Redesigning a minibinder against a DinB family protein

The target is a DinB family protein from a Dehalococcoidia bacterium.

Target sequence: MDARDLLRAQLAWVHQLLDGTMSDCSQETADFQAEGWTVNPISGIYAHIPMTQDGIVHGLVQGRPTLLEAAGWAERLGIEAAGPRDDSSWAGKRFDLAVVRDYAAAVQSATDAFLADASDEVLERSMETPMGQQRALDVLANVGVTHVASHWGEIAALRGVQGEKGLPF

Starting binder: SDDNEEVIKYLRFFQIVVEAVYKALAIKLKEDGNDEASDYAKKVMKKIKKFFKKQFKKIIKKLK

Computed backbone of the complex, before any changes:
Amino acid sequence: MDARDLLRAQLAWVHQLLDGTMSDCSQETADFQAEGWTVNPISGIYAHIPMTQDGIVHGLVQGRPTLLEAAGWAERLGIEAAGPRDDSSWAGKRFDLAVVRDYAAAVQSATDAFLADASDEVLERSMETPMGQQRALDVLANVGVTHVASHWGEIAALRGVQGEKGLPF
Amino acid sequence: SDDNEEVIKYLRFFQIVVEAVYKALAIKLKEDGNDEASDYAKKVMKKIKKFFKKQFKKIIKKLK
């Protein structure tokens, strides 16, 4: 198993964990935010996950429009298609879980297809990131697997804070 | 061996990012006045790190 195959397997796995945790989460639980809290609603954190992956795999790595912009997902999510892609697009906001789930599935499917078909030259291309220069493959690993897994865990913790089953283990 | 080094690199980065996300969550919960939730989030961080470390060890074993 090479690094590409490992990345594809781990991405699929962390998205399954995320989908499992969110599939039995009510919209009410996902939208909860106590007045004055700085902790974001779960539905906002959930939307943030595919938004970040979409921006990295399409925008940064490929120089292409994101699915959010070009495939109608911004409209379905209720945000501006041409707006900034920083925390203002999701922080403090609430999202329809069914729409986010479909968007996350579309982004993950596109990411996996890209990794399956990309040349070694494309994956080894150096990219400027806030963490310095990284290969495209390393950016996708660091953003894809790690970002999904860490925010999945954040969601699981917040579900536990609300008295629901948090971790599946 | 180059594949093993890449796996180890991803594990190190994973630990850094997971710690950052959970520390930020725990800080926000404490600032929001919910110390019990902050302590719970720290416990979840430990479980998540252990869970993923175990899964990465299985993958490394499979690469042999």

Every structure and binding outcome here comes from computation, not from experiment.

Round 1 makes the replacement F51Y in the starting binder, the first baseline. F51, on the binder's second helix, rests against target W13 and F169. Predicted binding is improved, and F51Y is carried forward. The tyrosine keeps both neighbors, reaches target L17 and hydrogen-bonds to W13. It probably helps by adding a polar anchor without giving up the aromatic ring.

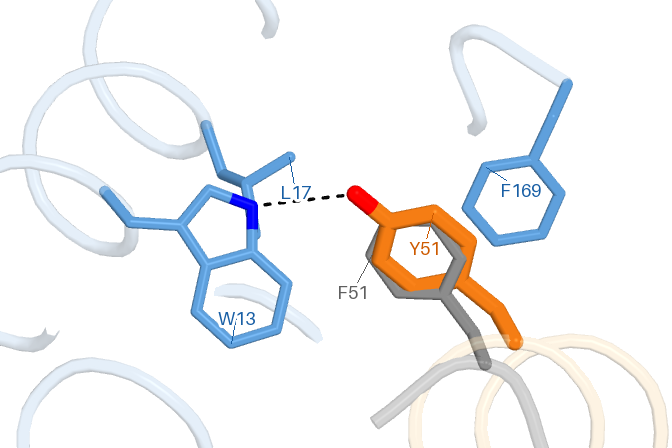
F51Y beside target W13, L17 and F169, with the old side chain in gray, the new one in orange and the target in blue. These views use one predicted model apiece and draw its polar contacts as dashes; the text counts only contacts that most of the models share.

Round 2 combines V21Q and K28R on the binder's first helix, where V21 touches target S150 and K28 lies against target V39. Computed binding goes up, and both join the baseline. Q21 hydrogen-bonds to S150, while R28 bonds to target T38, including its backbone. Giving these hydroxyl-bearing residues polar partners may explain the gain, but neither replacement can be credited separately.

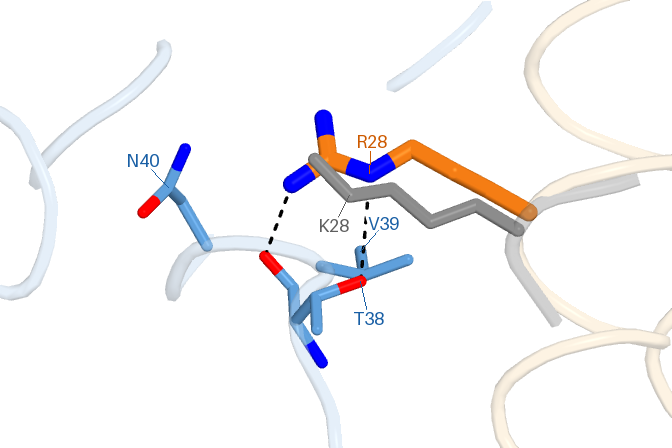
K28R with target T38, V39 and N40.

Round 3 pairs R28S with D32P. Binder R28 hydrogen-bonds to target T38, and D32, late in the first helix, lies against target W37 and bonds to T38 and the V39 backbone. The variant is a far poorer predicted binder and is dropped. S28 only grazes the target loop, and P32 has no lasting contact. Serine is probably too short, and proline both lacks a polar side chain and tends to break helices.

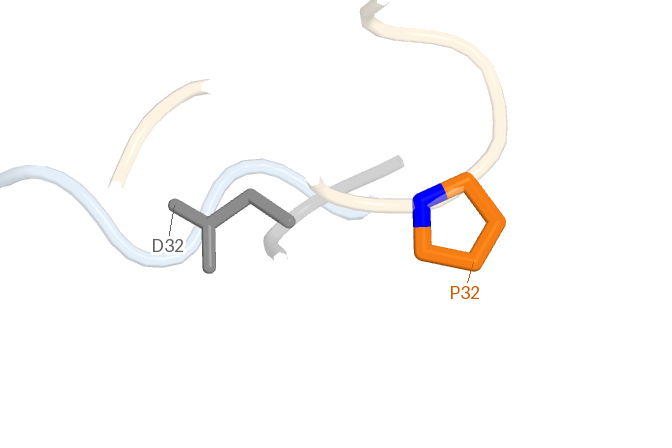
The D32P site, with the old binder overlaid on the new pose and no target residue near enough to draw.

Round 4 tries F13S and N34A. F13, on the binder's first helix, contacts target N142, while N34, in the binder's loop, brushes target W37. Computed binding goes down sharply, so the baseline stays. S13 makes no consistent contact, A34 still brushes W37, and the binder shifts on the target. Losing the large ring is the likelier cause, though the two replacements are not tested apart.

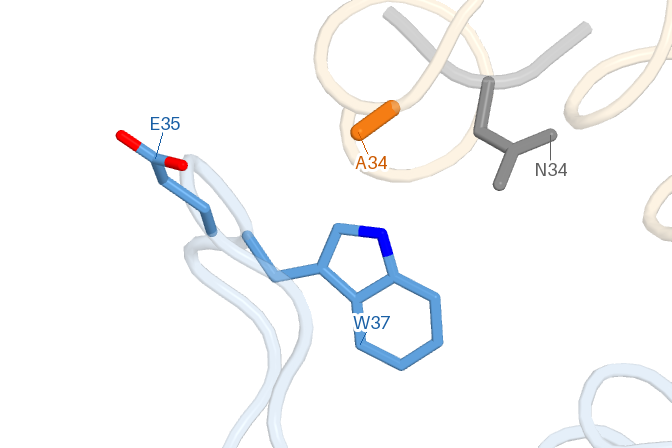
N34A near target E35 and W37.

Round 5 tests D32I alone, at the binder aspartate that hydrogen-bonds to target T38 and V39. The calculation disfavors it, and D32 is retained. Isoleucine touches target W37 but cannot make those bonds. Binder R28 also leaves T38 and forms a salt bridge with target E154. The loop's exposed polar groups seem to need a hydrogen-bonding partner, consistent with round 3.

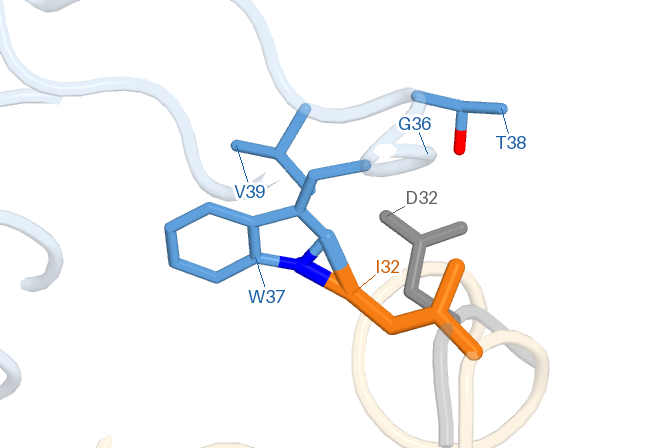
D32I alongside target G36, W37, T38 and V39.

Round 6 introduces Y22F in the binder's first helix. Y22 lies over target S150 and G153 and hydrogen-bonds to the backbone of A149. Predicted binding is reduced, and the tyrosine stays. The phenylalanine still covers G153, but without a hydroxyl it loses the backbone bond, which is the probable cost.

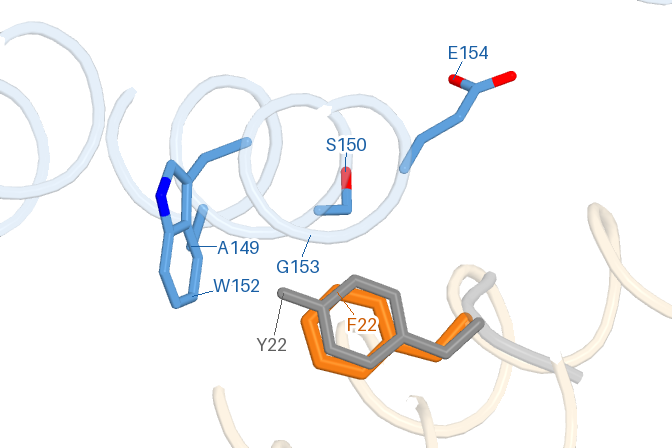
Y22F against target A149, S150, W152, G153 and E154.

Round 7 makes M45R on the binder's second helix, where the methionine only skims target G153 and A157. Predicted binding is essentially unchanged, and the baseline holds. The arginine finds no stable partner, suggesting that this marginal position has little to lose in this design.

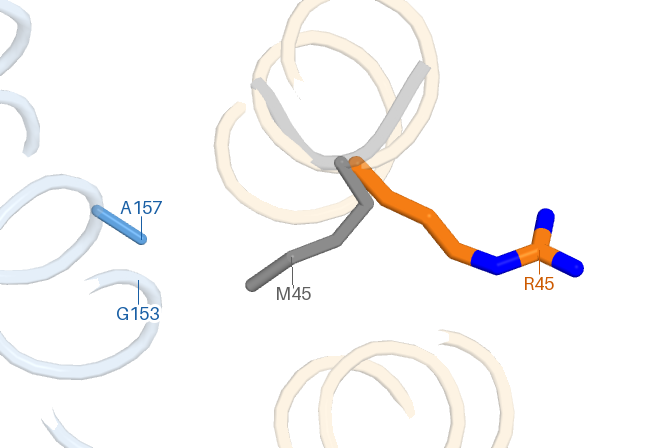
M45R near target G153 and A157.

Round 8 tries K47F, also on the binder's second helix. K47 lies along L167 in the target's terminal loop. By the model, the variant is less likely to bind, and it is set aside. F47 touches both L167 and F169, while binder I48 loses contact with target G153. A rigid ring may fit less easily than a flexible lysine, but the contacts give no clear explanation.

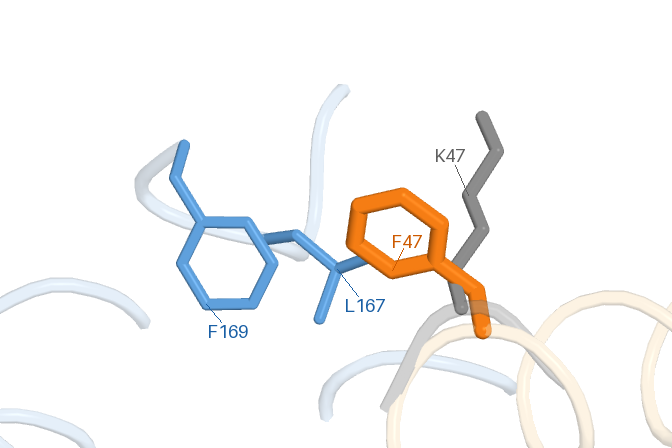
K47F beside target L167 and F169.

Round 9 shortens a side chain near the binder's C-terminus with I59V. I59 touches target M1. Computed binding stays about level, and the replacement is not adopted. The valine makes only glancing contact with target L6, so this edge of the interface probably contributes little.

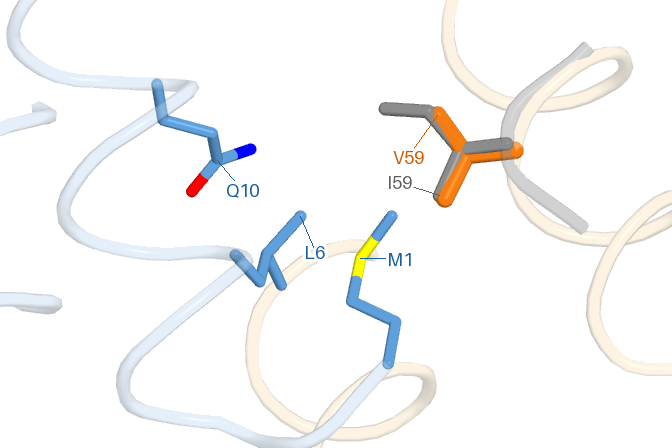
I59V with target M1, L6 and Q10.

Round 10 makes Y40I early in the binder's second helix, where the tyrosine sits on target G160 and V161. The result is a better predicted binder and becomes the baseline. I40 keeps both contacts, while binder V44 gains target A156 and binder M45 settles against target A157. The smaller side chain may let the helix sit closer to this flat patch of glycine and alanine.

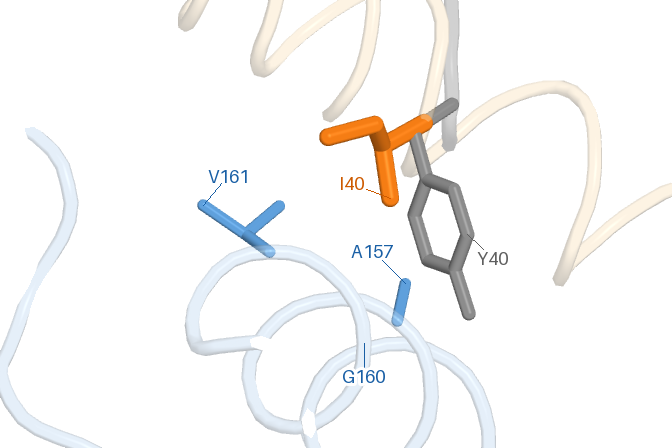
Y40I over target A157, G160 and V161.

Round 11 combines K47F and I59V. In the current baseline, binder K47 contacts target L167 and I59 just reaches target L6. The pair is strongly disfavored by the calculation and is discarded. The model cannot place the binder reliably, so there are no new contacts to interpret. K47F is the more suspect replacement given rounds 8 and 9, but the size of the drop is unexplained.

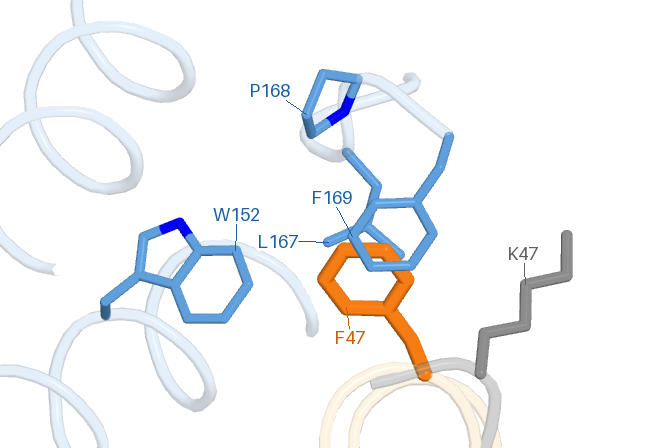
K47F overlaid on the earlier design's pose, with target W152, L167, P168 and F169.

Round 12 tests F14Q on the binder's first helix, where the ring covers target V145, T146 and A149. Computed binding goes down, and F14 remains. The glutamine hydrogen-bonds to target Q10 but gives up the ring's contacts. One polar bond apparently cannot make up for uncovering this largely nonpolar patch.

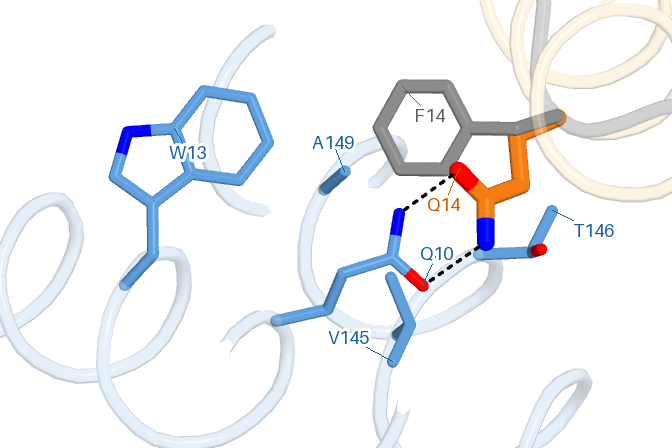
F14Q among target Q10, W13, V145, T146 and A149.

Round 13 puts Y22F and K47F together. Binder Y22 bonds to the target A149 backbone, and K47 rests on target L167. Predicted binding is greatly reduced, and neither is kept. F22 stays over target S150 and G153 without the hydrogen bond, while F47 contacts target F169 instead of L167. Each was unfavorable alone, so their costs plausibly accumulate.

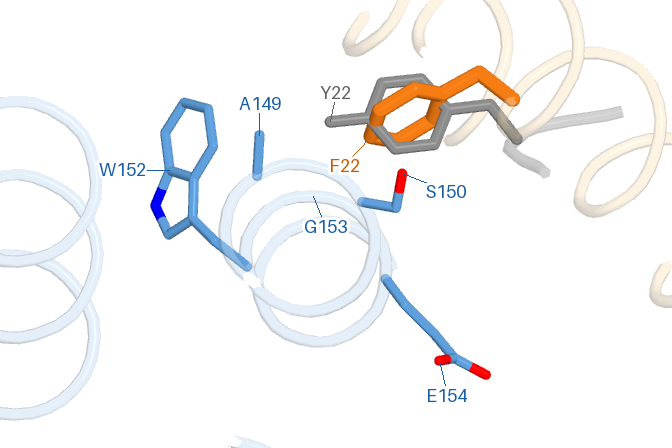
Y22F with target A149, S150, W152, G153 and E154.

Round 14 applies K47F alone to the baseline containing I40, again replacing the lysine that lies on target L167. This is a poorer predicted binder, so K47 stays. The ring now hardly meets L167 or F169, and binder Y10 loses contact with target L6 and N142. Its contacts vary between rounds, suggesting that it has no settled place against this loop.

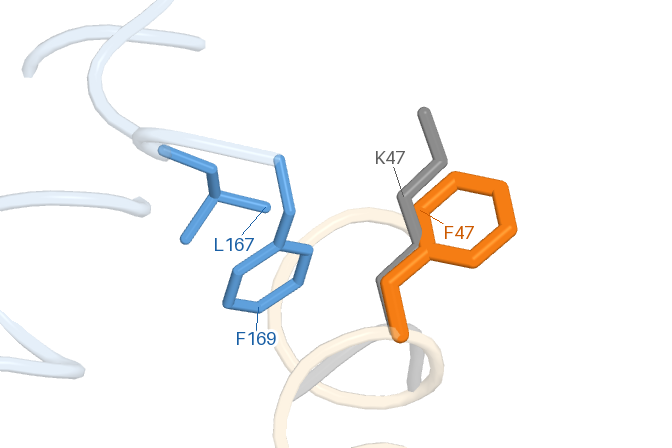
K47F near target L167 and F169.

Round 15 makes F13Y, at the binder ring that touches target N142. The calculation shows no clear preference, and the baseline is kept. Y13 retains N142 and also reaches target T146, but forms no hydrogen bond to the target. Together with round 4, this suggests that the ring matters more than a hydroxyl here.

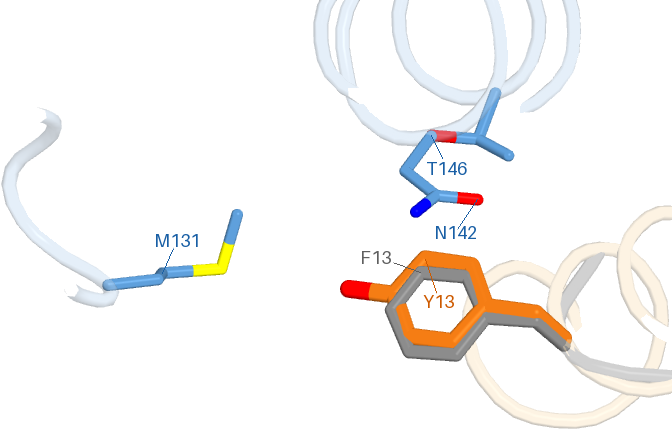
F13Y with target M131, N142 and T146.

Round 16 pairs F14G with I59V. Binder F14 covers target V145, T146 and A149, while I59 lightly touches target L6. By the model, the variant is far less likely to bind, and it is dropped. G14 scarcely reaches T146, V59 remains peripheral, and binder Y10 loses target L6 and A141. Rounds 9 and 12 point to F14G as the likely cause, since glycine leaves the patch bare and may also loosen the helix.

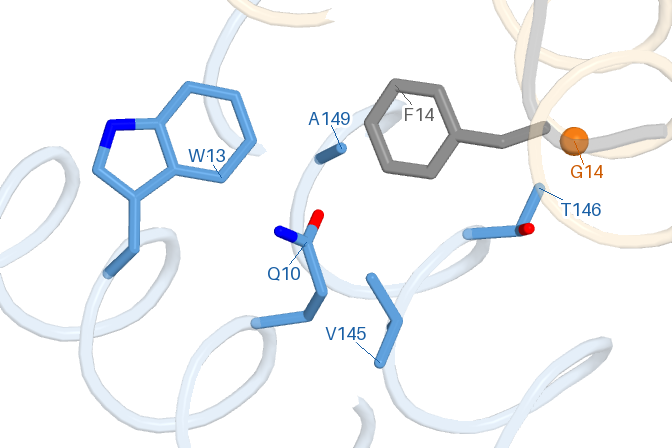
F14G among target Q10, W13, V145, T146 and A149.

The best design is the round 10 baseline, carrying V21Q, K28R, Y40I and F51Y. It is a far better predicted binder than the start, and its interface is modelled with confidence.

Final binder: SDDNEEVIKYLRFFQIVVEAQYKALAIRLKEDGNDEASDIAKKVMKKIKKYFKKQFKKIIKKLK

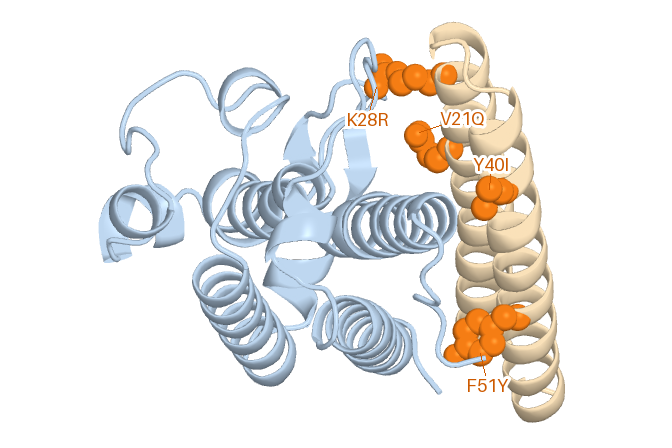
The final complex, with the target in pale blue, the binder in pale orange and the side chains that differ from the start as orange spheres.

Against this target, the predictions favor aromatic rings along the helical surface: binder F14 over target V145, T146 and A149, and probably phenylalanine or tyrosine at binder position 13, beside target N142. Tyrosine is preferred where its hydroxyl has a partner, at binder position 22 for the target A149 backbone and at 51 for target W13. At position 40, compact isoleucine suits target G160 and V161 better than tyrosine.

The target's T38 and V39 loop appears to want a polar partner, supplied by binder D32. Binder Q21 and R28 are favored as a pair, although their hydrogen bonds to the target do not persist in the final model. The untested binder residues E6, Y10, I48 and F52 also line the interface, the first two around target R135 and D138 and the others against target W152. Binder positions 45 and 59 each tolerate the single replacement tried. The calculation disfavors small or polar substitutes for F14, removing the Y22 hydroxyl, isoleucine or proline at 32, and phenylalanine in place of K47.